Interviewer: An aspartate ringed by light-chain side chains stands out on our target, a colicin immunity domain-containing protein from Clostridium. The binder is an antibody Fv.

The target sequence is: MISEKLINLTKYYVLHERTKEEMIEFCNQYDVIFSNFAEEIFTEVNDVVYEILDEIFRIVDSYEPNEDIRNSEPYCIDEVSLKNNVKNELKDSDVNGLKRL

The starting binder is: VH: EVQLQQSGPELVKPGASVKMSCKASGYALPLSFIHWNKQSHGKSLEWIGYIAPGLDITGYNHKFKGKATLTVDKSSSTAYMDVRTLTSEDSAVYYCGRFGSYEGDYWGQGTTLTVSS VL: DVLMTQTPLSLPVSLGDQASISCRSSQTLRRRNPKNKLEWYLQKPGQSPKLLIYKGKYKASGVPDRFSGSGSGTDFTLKISRVEAEDLGVYYCFQYLQNPYTFGGGTKLEIK

The two are predicted to dock like this:
């Protein structure tokens, strides 16, 4: 399932120490996969899991690695906020129960 | 340094298939996407699709579904594109590339495909 | 599919002129955040495309200050304050909001 691959990708990046370049790659991969497979993911998971994956997508979309751009754009977040906010979404028990659908 | 080295030019007959390659060096394929684009002579670019090697996921432009097939060999860090049932409309330069870096993207040098009877 | 319309198709200039290239999309290129999923590329003769501007307005690494991007939503502009010989080629806008990702038809910057 694409949803499982996306969750596993997310855990691989945010539950370990990562470089800035690695977090950039995570965001690029998450963005491309979620935006291209949203309908398929919607059919694979319940509404609660889908909203969690969509919230992670919102967090990813707010990430900006360039400090100068971040300073001029109040909605942007850094690597620390990105990692912490995504980890908080991953703690939901419905995400951990994904395979029981 | 990141480099994408594409296979050499191809001259093929209509109805045949061709498989072209894109070898990555200077970074790990499992952590990146490889996108493919087509440019017919004197025309704009068309996005064909991407492959995400670490996830075994491909995405295709609907215009190229059934026409192009994207694969990867992780051990050699090489992405492949197979184009089937060739016609003269498939004659183009094909680029592999990596998008999404703020430093810029990386493009291969292009593979020229000529489909001629 | 998202249609990307560039104007003009050809832009003849003298060196040192200002140049302005327009790109219009058939639908908005941003989601919930104000970052637009719009890039500008330059393809010089015989070369692969190179990224100039990302997210509609930010210069890629190594791009000269004479290049700037502006606009939001559906209307985007690339400007060159003083055209140099190395700027000649074809400029493309590109959207990556949704599949299929699409390029504009191109704008050829050439000497009068």
């Amino acid at each position: 399932m694409i949803s499982e691959k996306l969750i596993n990708l997310t855990k691989y990046y945010v539950l370990h120490e990562r470089t800035k370049e690695e977090m950039i790659e995570f965001c690029n991969q998450y963005d491309v996969i979620f935006s291209n497979f949203a309908e398929e993911i919607f059919t694979e998971v319940n509404d609660v899991v889908y909203e969690i994956l969509d919230e992670i997508f919102r967090i990813v979309d707010s990430y900006e690695p360039n400090e100068d751009i971040r300073n001029s754009e109040p909605y942007c977040i850094d690597e620390v906020s990105l990692k912490n906010n995504v980890k908080n979404e991953l703690k939901d028990s419905d995400v951990n129960g994904l395979k029981r659908l | 340094e990141v480099q994408l080295q594409q296979s050499g030019p191809e001259l093929v007959k209509p109805g045949a298939s061709v498989k072209m390659s894109c070898k990555a060096s200077g970074y790990a394929l499992p952590l990146s996407f490889i996108h493919w684009n087509k440019q017919s002579h004197g025309k704009s670019l068309e996005w064909i699709g991407y492959i995400a090697p670490g996830l075994d996921i491909t995405g295709y432009n609907h215009k190229f579904k059934g026409k192009a097939t994207l694969t990867v060999d992780k051990s050699s860090s090489t992405a492949y594109m197979d184009v089937r049932t060739l016609t003269s409309e498939d004659s183009a330069v094909y680029y592999c590339g990596r998008f999404g870096s703020y430093e810029g993207d990386y493009w291969g040098q292009g593979t020229t495909l000529t489909v001629s009877s | 599919d998202v249609l990307m319309t560039q104007t003009p198709l050809s832009l003849p200039v003298s060196l040192g002129d200002q140049a302005s290239i327009s790109c219009r999309s058939s639908q908005t290129l941003r989601r919930r955040n104000p970052k637009n999923k719009l890039e500008w590329y330059l393809q010089k003769p015989g070369q692969s495309p190179k990224l100039l501007i990302y997210k509609g307005k930010y210069k890629a690494s190594g791009v000269p200050d004479r290049f700037s991007g502006s606009g939001s939503g559906t209307d985007f502009t690339l400007k060159i304050s003083r055209v140099e010989a190395e700027d000649l080629g074809v400029y493309y806008c590109f959207q990556y909001l949704q599949n299929p990702y699409t390029f504009g038809g191109g704008t050829k910057l050439e000497i009068k």

How should we read the comparisons?

Designer: Every structure and outcome here is computed, with no experiment behind it. Each design is compared with the parent sequence, the best so far. Numbering is sequential along each chain, not an antibody scheme. Binder residues are marked heavy-chain or light-chain; the rest, like that aspartate, D61, are the target's.

Interviewer: What happens with heavy-chain S32->D + R98->A?

Designer: The serine grazes E25 and Q29, and the arginine forms a salt bridge with E25. This design is far inferior by the score. It has no reliable predicted pose, but removing a positive charge and adding a negative one near E25 is a plausible cause.

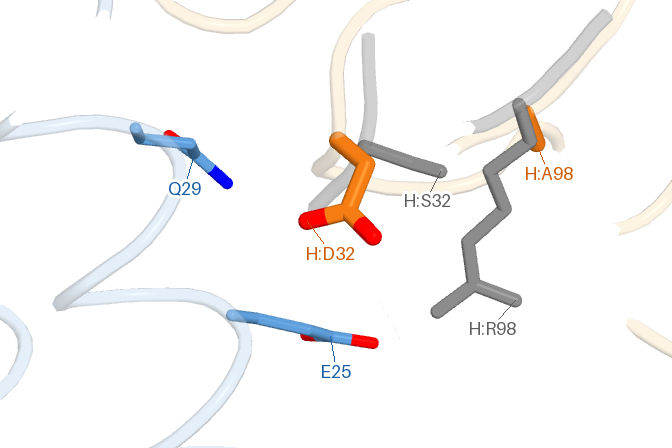
Heavy-chain S32->D + R98->A near E25 and Q29, with old side chains gray, new ones orange and target residues blue. Here and below, any dashes link polar atoms that lie close in one sampled model; the text goes by what most predictions agree on, which may be fewer bonds.

Interviewer: And heavy-chain G54->W + light-chain N99->A?

Designer: The glycine has no lasting contact, and the asparagine brushes N36. The result is superior by the score and becomes the parent sequence. The alanine's backbone and heavy-chain Y50 both hydrogen-bond to N36, while the tryptophan finds no steady partner. A closer fit around N36 may help, though neither mutation is isolated.

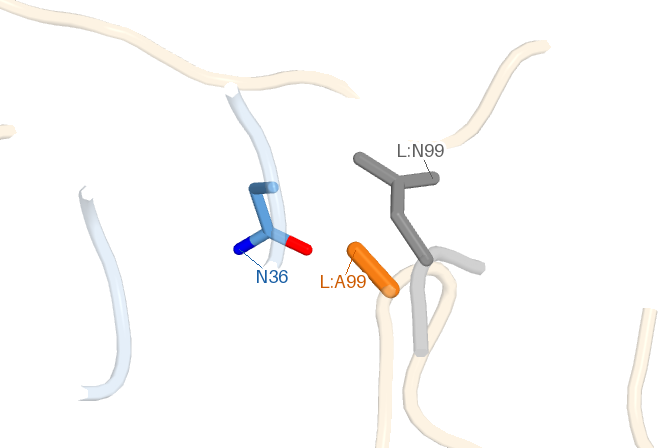
Light-chain N99->A beside target N36.

Interviewer: What about heavy-chain S101->I + light-chain K37->R?

Designer: The serine just reaches N28; the lysine pairs with D31 and D61. By the score this is superior, and both mutations carry forward. Isoleucine rests against D31 and makes a backbone hydrogen bond to N28, while arginine keeps both salt bridges. Heavy-chain Y102 also bonds to the Y63 backbone, suggesting a better seated CDR-H3.

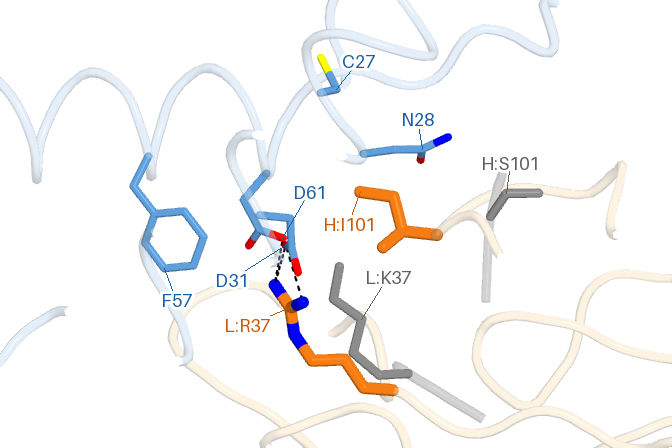
Heavy-chain S101->I + light-chain K37->R with target N28, D31 and D61.

Interviewer: Heavy-chain Y102->R + light-chain Y58->G?

Designer: The heavy-chain tyrosine lies against I24, C27 and Y63 through P65. The light-chain one covers I69 and hydrogen-bonds to E73. Replacing both is far inferior by the score. Arginine holds no contact and glycine hardly reaches I69, so stripping both patches probably costs too much packing.

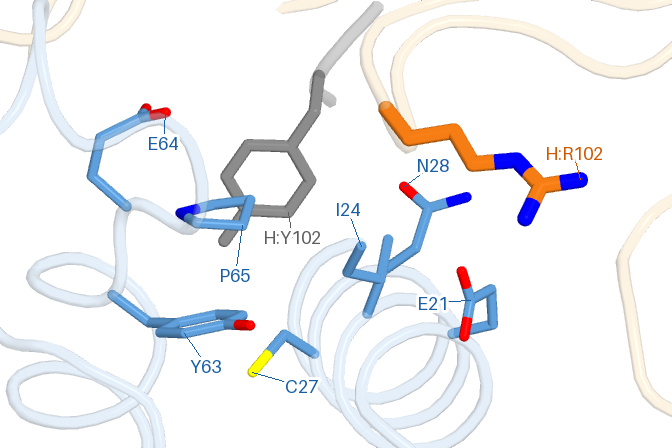
Heavy-chain Y102->R near target I24, C27, Y63 and P65.

Interviewer: How about heavy-chain Y102->V + light-chain L97->S?

Designer: That is the same heavy-chain tyrosine, plus a leucine skimming S35. The score is about level, so the parent sequence stays. Valine only grazes I24, and serine has no steady contact. Apparently the ring is dispensable here, so the previous loss may reflect the arginine, the glycine or their combination.

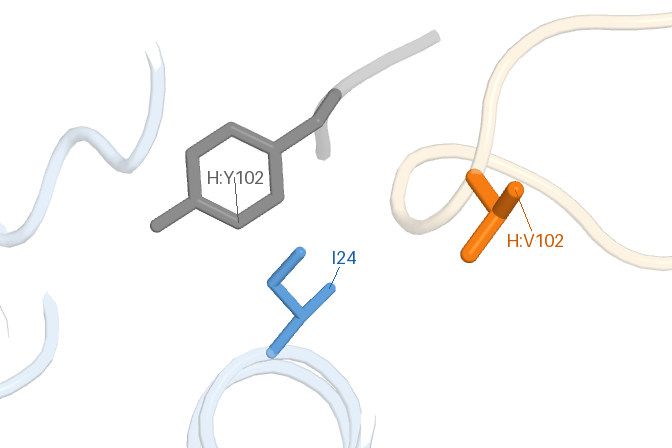
Heavy-chain Y102->V near target I24, with the old binder overlaid on the new pose.

Interviewer: Heavy-chain L31->Q + I57->V?

Designer: The leucine's backbone bonds to Q29, and the isoleucine nestles against K5, I33 and F37. The pair is inferior by the score. Valine keeps those neighbours, but glutamine loses the bond and only brushes E25 and Q29. Either that loss or valine's smaller volume could be responsible.

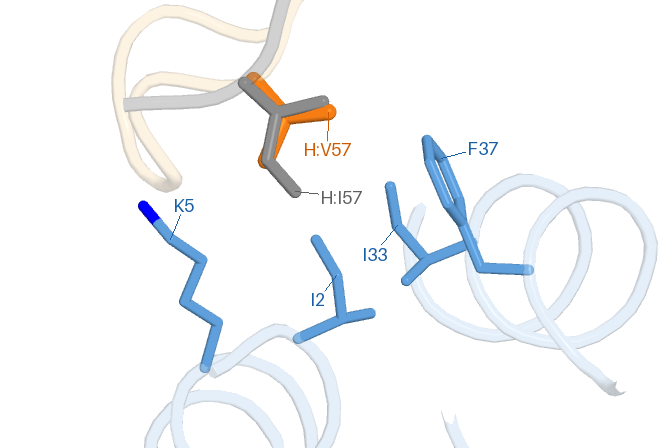
Heavy-chain I57->V among target I2, K5, I33 and F37.

Interviewer: What does light-chain R32->Y + L97->Y do?

Designer: The arginine pairs with D54 but lies against the like-charged R58; the leucine skims S35. The score rates this superior, making it the parent sequence. Light-chain Y32 hydrogen-bonds to D54, spreads over F57, R58 and D61, and bonds to D61 through its backbone. Light-chain Y97 still only skims S35. The contacts suggest that a neutral ring suits the mixed charges around R58, without ruling out help from the other mutation.

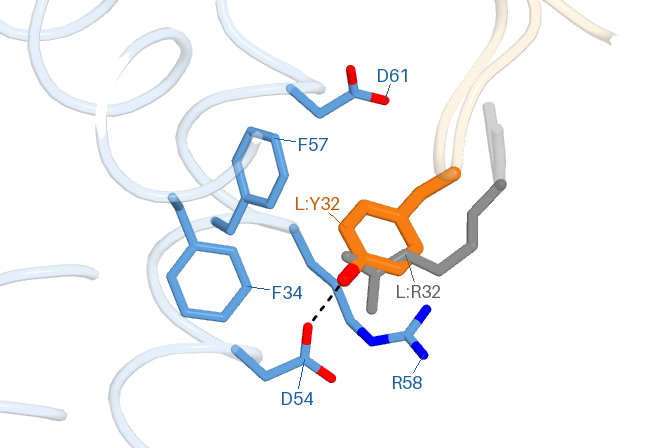
Light-chain R32->Y with target D54, F57, R58 and D61.

Interviewer: And light-chain N33->E + K35->S?

Designer: The asparagine hydrogen-bonds to D61 and S62, the lysine engages E64 and the Y63 backbone, and both touch Y75. The score hardly moves, and neither mutation is kept. Glutamate scarcely meets D61, but serine bonds to it and light-chain Y54 picks up E64, which may compensate.

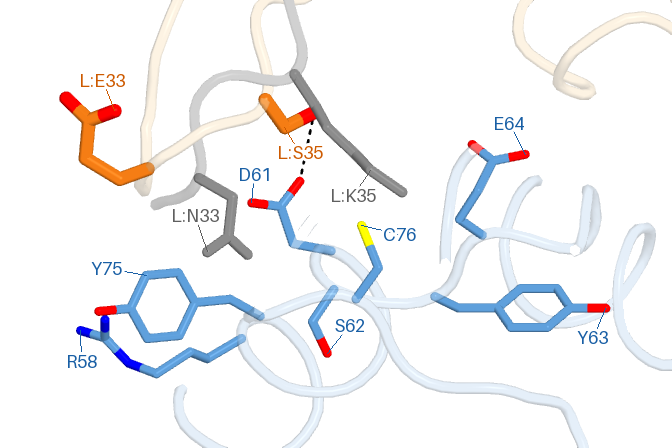
Light-chain N33->E + K35->S near target D61, S62, E64 and Y75.

Interviewer: Light-chain R31->E + Y101->E?

Designer: The arginine bonds to S35 and leans on F57, while the tyrosine bonds to N36. This comes out inferior by the score. Both hydrogen bonds disappear, although contact with F57 survives. Extra carboxylates probably also sit poorly against this acidic site.

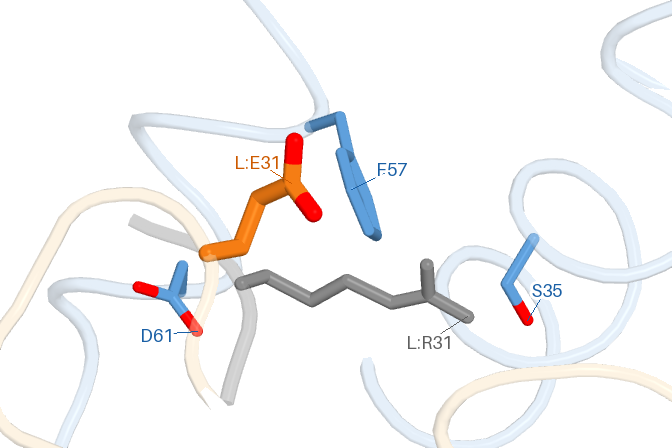
Light-chain R31->E near target S35, F57 and D61.

Interviewer: What about heavy-chain D56->Y + light-chain R31->Y?

Designer: The aspartate's backbone bonds to K5, and the arginine again meets S35 and F57. By the score it is roughly a tie, leaving the parent sequence in place. The K5 bond persists, as it needs no particular side chain. The light-chain tyrosine covers S35 and F57, suggesting that positive charge is optional there.

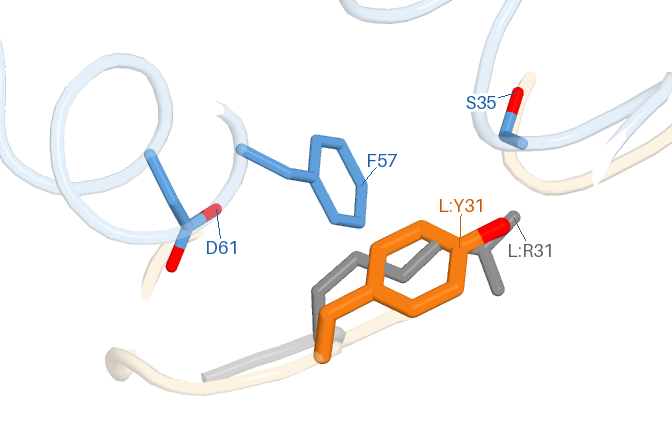
Light-chain R31->Y near target S35, F57 and D61.

Interviewer: Heavy-chain S32->R + light-chain N33->H?

Designer: The serine grazes E25 and Q29; the asparagine bonds to D61 and S62. The design is inferior by the score. Arginine gains a hydrogen bond to Y12, but heavy-chain W54 loses the packing it has by now on L9 and Y12. Histidine stays against D61, S62 and Y75, bonding only through its backbone. The arginine may be displacing the tryptophan.

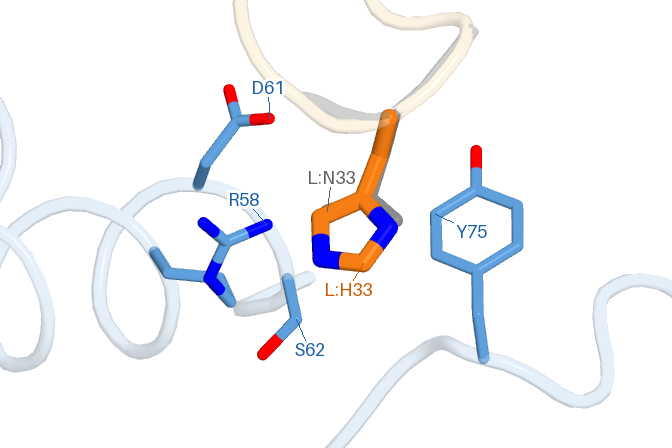
Light-chain N33->H with target D61, S62 and Y75.

Interviewer: How does heavy-chain L31->I + light-chain P34->W fare?

Designer: The leucine has its backbone bond to Q29, and the proline rests on Y75. It scores about the same and is not retained. Tryptophan reaches E64, I69, E73, P74 and C76, yet isoleucine loses the Q29 bond and heavy-chain Y102 lets go of Y63. Gains and losses seem to cancel.

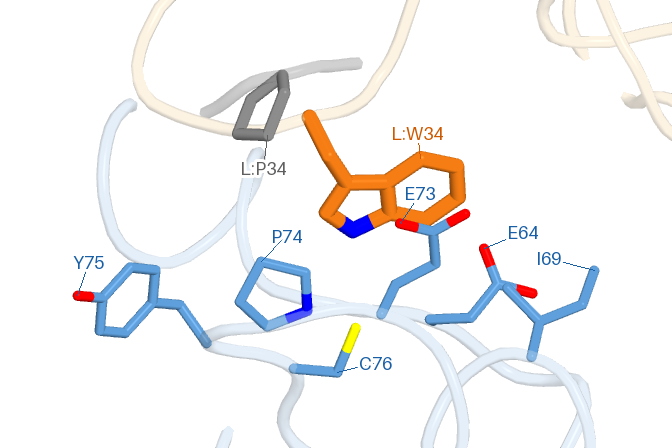
Light-chain P34->W among target E64, I69, E73 and Y75.

Interviewer: Heavy-chain Y50->D + light-chain P34->D?

Designer: The tyrosine covers V32, and the proline meets Y75. By the score, this is far inferior. The heavy-chain aspartate hydrogen-bonds to N36, while the light-chain one has no stable partner. Trading nonpolar packing for negative charges, which are costly to strip of water, is the likely problem.

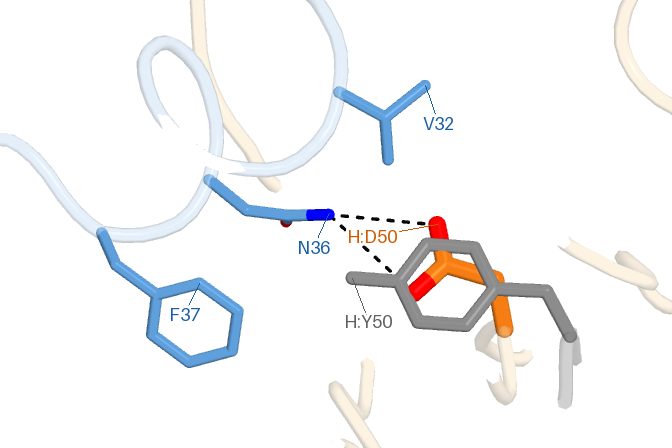
Heavy-chain Y50->D near target V32, N36 and F37.

Interviewer: And heavy-chain F33->V + A52->I?

Designer: The phenylalanine spans Q29, V32 and I33; the alanine has no steady contact. This proves superior by the score and becomes the parent sequence. Valine keeps Q29, isoleucine meets Q29 and I33, and heavy-chain W54 gains a hydrogen bond to Q29. Shrinking one side chain while enlarging another may fit this helix better.

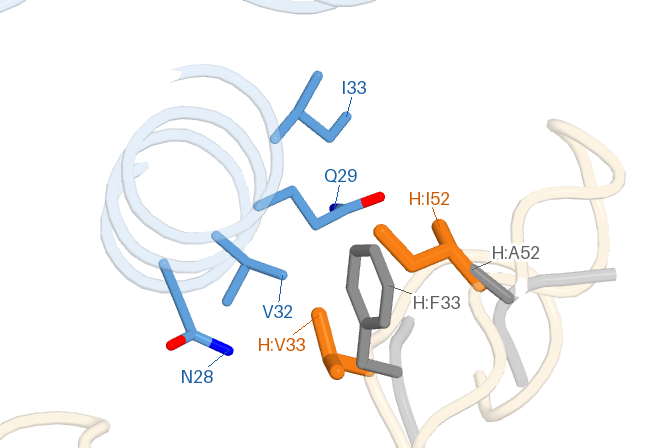
Heavy-chain F33->V + A52->I with target Q29, V32 and I33.

Interviewer: Heavy-chain Y50->F + light-chain N33->F?

Designer: The tyrosine sits on V32, and the asparagine bonds to D61 and S62. The score is essentially unchanged, so the parent sequence stands. The heavy-chain ring touches V32, N36 and F37, suggesting the hydroxyl is unnecessary. The light-chain ring lies along R58, D61, S62 and Y75, perhaps replacing side-chain hydrogen bonds with packing.

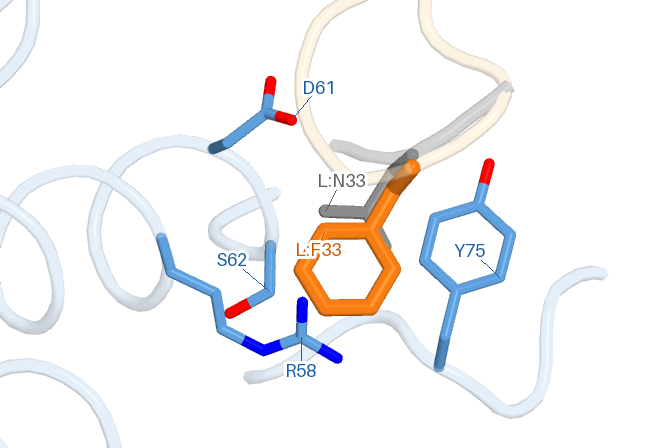
Light-chain N33->F with target R58, D61, S62 and Y75.

Interviewer: What about heavy-chain D56->N + F99->L?

Designer: The aspartate's backbone holds K5, and the phenylalanine brushes N28. This is on a par with the parent sequence and is not adopted. Both contacts persist, so these side-chain differences appear to matter little.

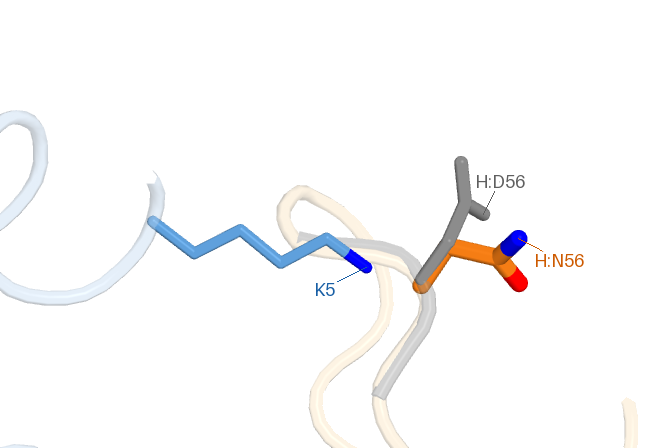
Heavy-chain D56->N beside target K5.

Interviewer: Light-chain R37->Y + Q98->H?

Designer: The arginine bridges D31 and D61, and the glutamine grazes N36. Neither superior nor inferior by the score, the pair is left behind. Tyrosine hydrogen-bonds to D61 and histidine to the S35 backbone. Light-chain R31 takes over the D31 salt bridge, possibly cushioning the change.

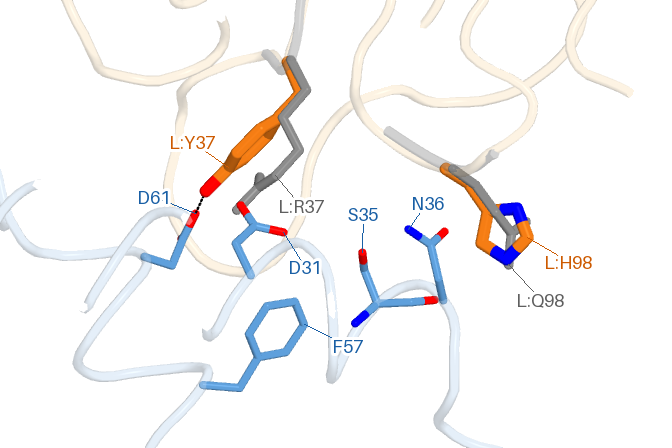
Light-chain R37->Y + Q98->H near target D31, S35, N36 and D61.

Interviewer: And light-chain N33->H + Y58->D?

Designer: The asparagine bonds to D61 and S62; the tyrosine meets I69 and E73. The score stays about even, and the parent sequence remains. Histidine bonds to the R58 backbone, perhaps offsetting an aspartate that keeps I69 but loses E73 and approaches the like-charged E64. Tolerance of histidine here points to heavy-chain S32->R in the earlier loss, without proving it.

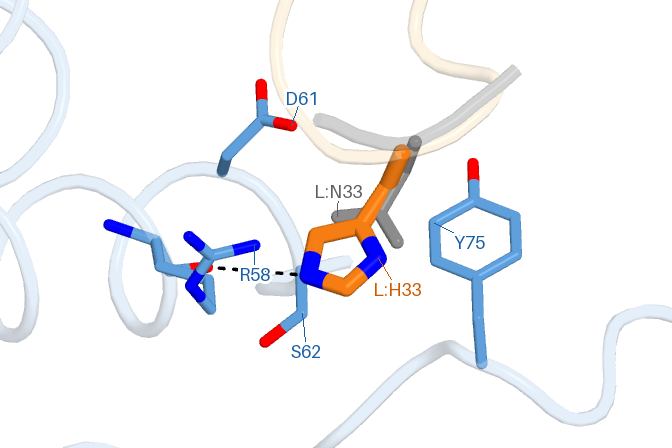
Light-chain N33->H with target R58, D61, S62 and Y75.

Interviewer: Which design is best overall?

Designer: The one carrying heavy-chain F33->V + A52->I + G54->W + S101->I and light-chain R32->Y + K37->R + L97->Y + N99->A. It is far superior to the start by the score, with a confidently predicted interface.

Its sequence is: VH: EVQLQQSGPELVKPGASVKMSCKASGYALPLSVIHWNKQSHGKSLEWIGYIIPWLDITGYNHKFKGKATLTVDKSSSTAYMDVRTLTSEDSAVYYCGRFGIYEGDYWGQGTTLTVSS VL: DVLMTQTPLSLPVSLGDQASISCRSSQTLRRYNPKNRLEWYLQKPGQSPKLLIYKGKYKASGVPDRFSGSGSGTDFTLKISRVEAEDLGVYYCFQYYQAPYTFGGGTKLEIK

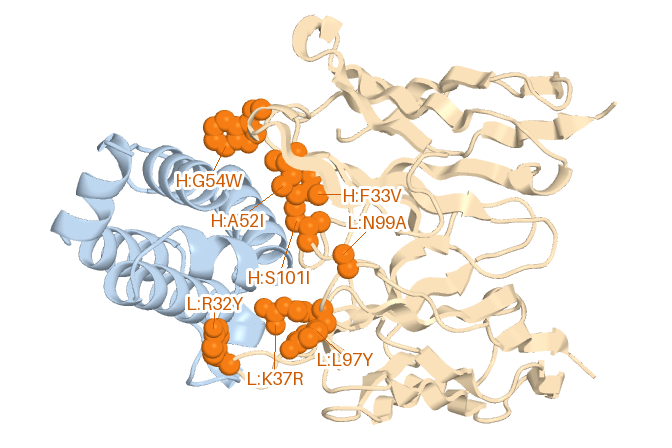
The whole final complex, with the target pale blue, the binder pale orange and side chains that differ from the start as orange spheres.

Interviewer: So what does this target want from a binder?

Designer: With the caution that mutations come in pairs, the predictions favor nonpolar packing from CDR-H2: heavy-chain W54 on L9, Y12 and Y13, heavy-chain I52 and I57 around I33, and a ring at heavy-chain 50 over V32. In CDR-H3, they favor heavy-chain R98 opposite E25 and hydrophobic side chains at heavy-chain 101 and 102 near I24.

Around D61, they favor tyrosine at light-chain 32 across F57 and R58, with a positive group such as light-chain R37 within reach of the acidic residues. Light-chain A99 and Y101 supply hydrogen bonds to N36. Light-chain 33 and heavy-chain 56 accept varied side chains.

They disfavor swapping packing or hydrogen-bonding residues for clusters of acids, placing either charge at heavy-chain 32, and giving up the packing of heavy-chain Y102 and light-chain Y58 together.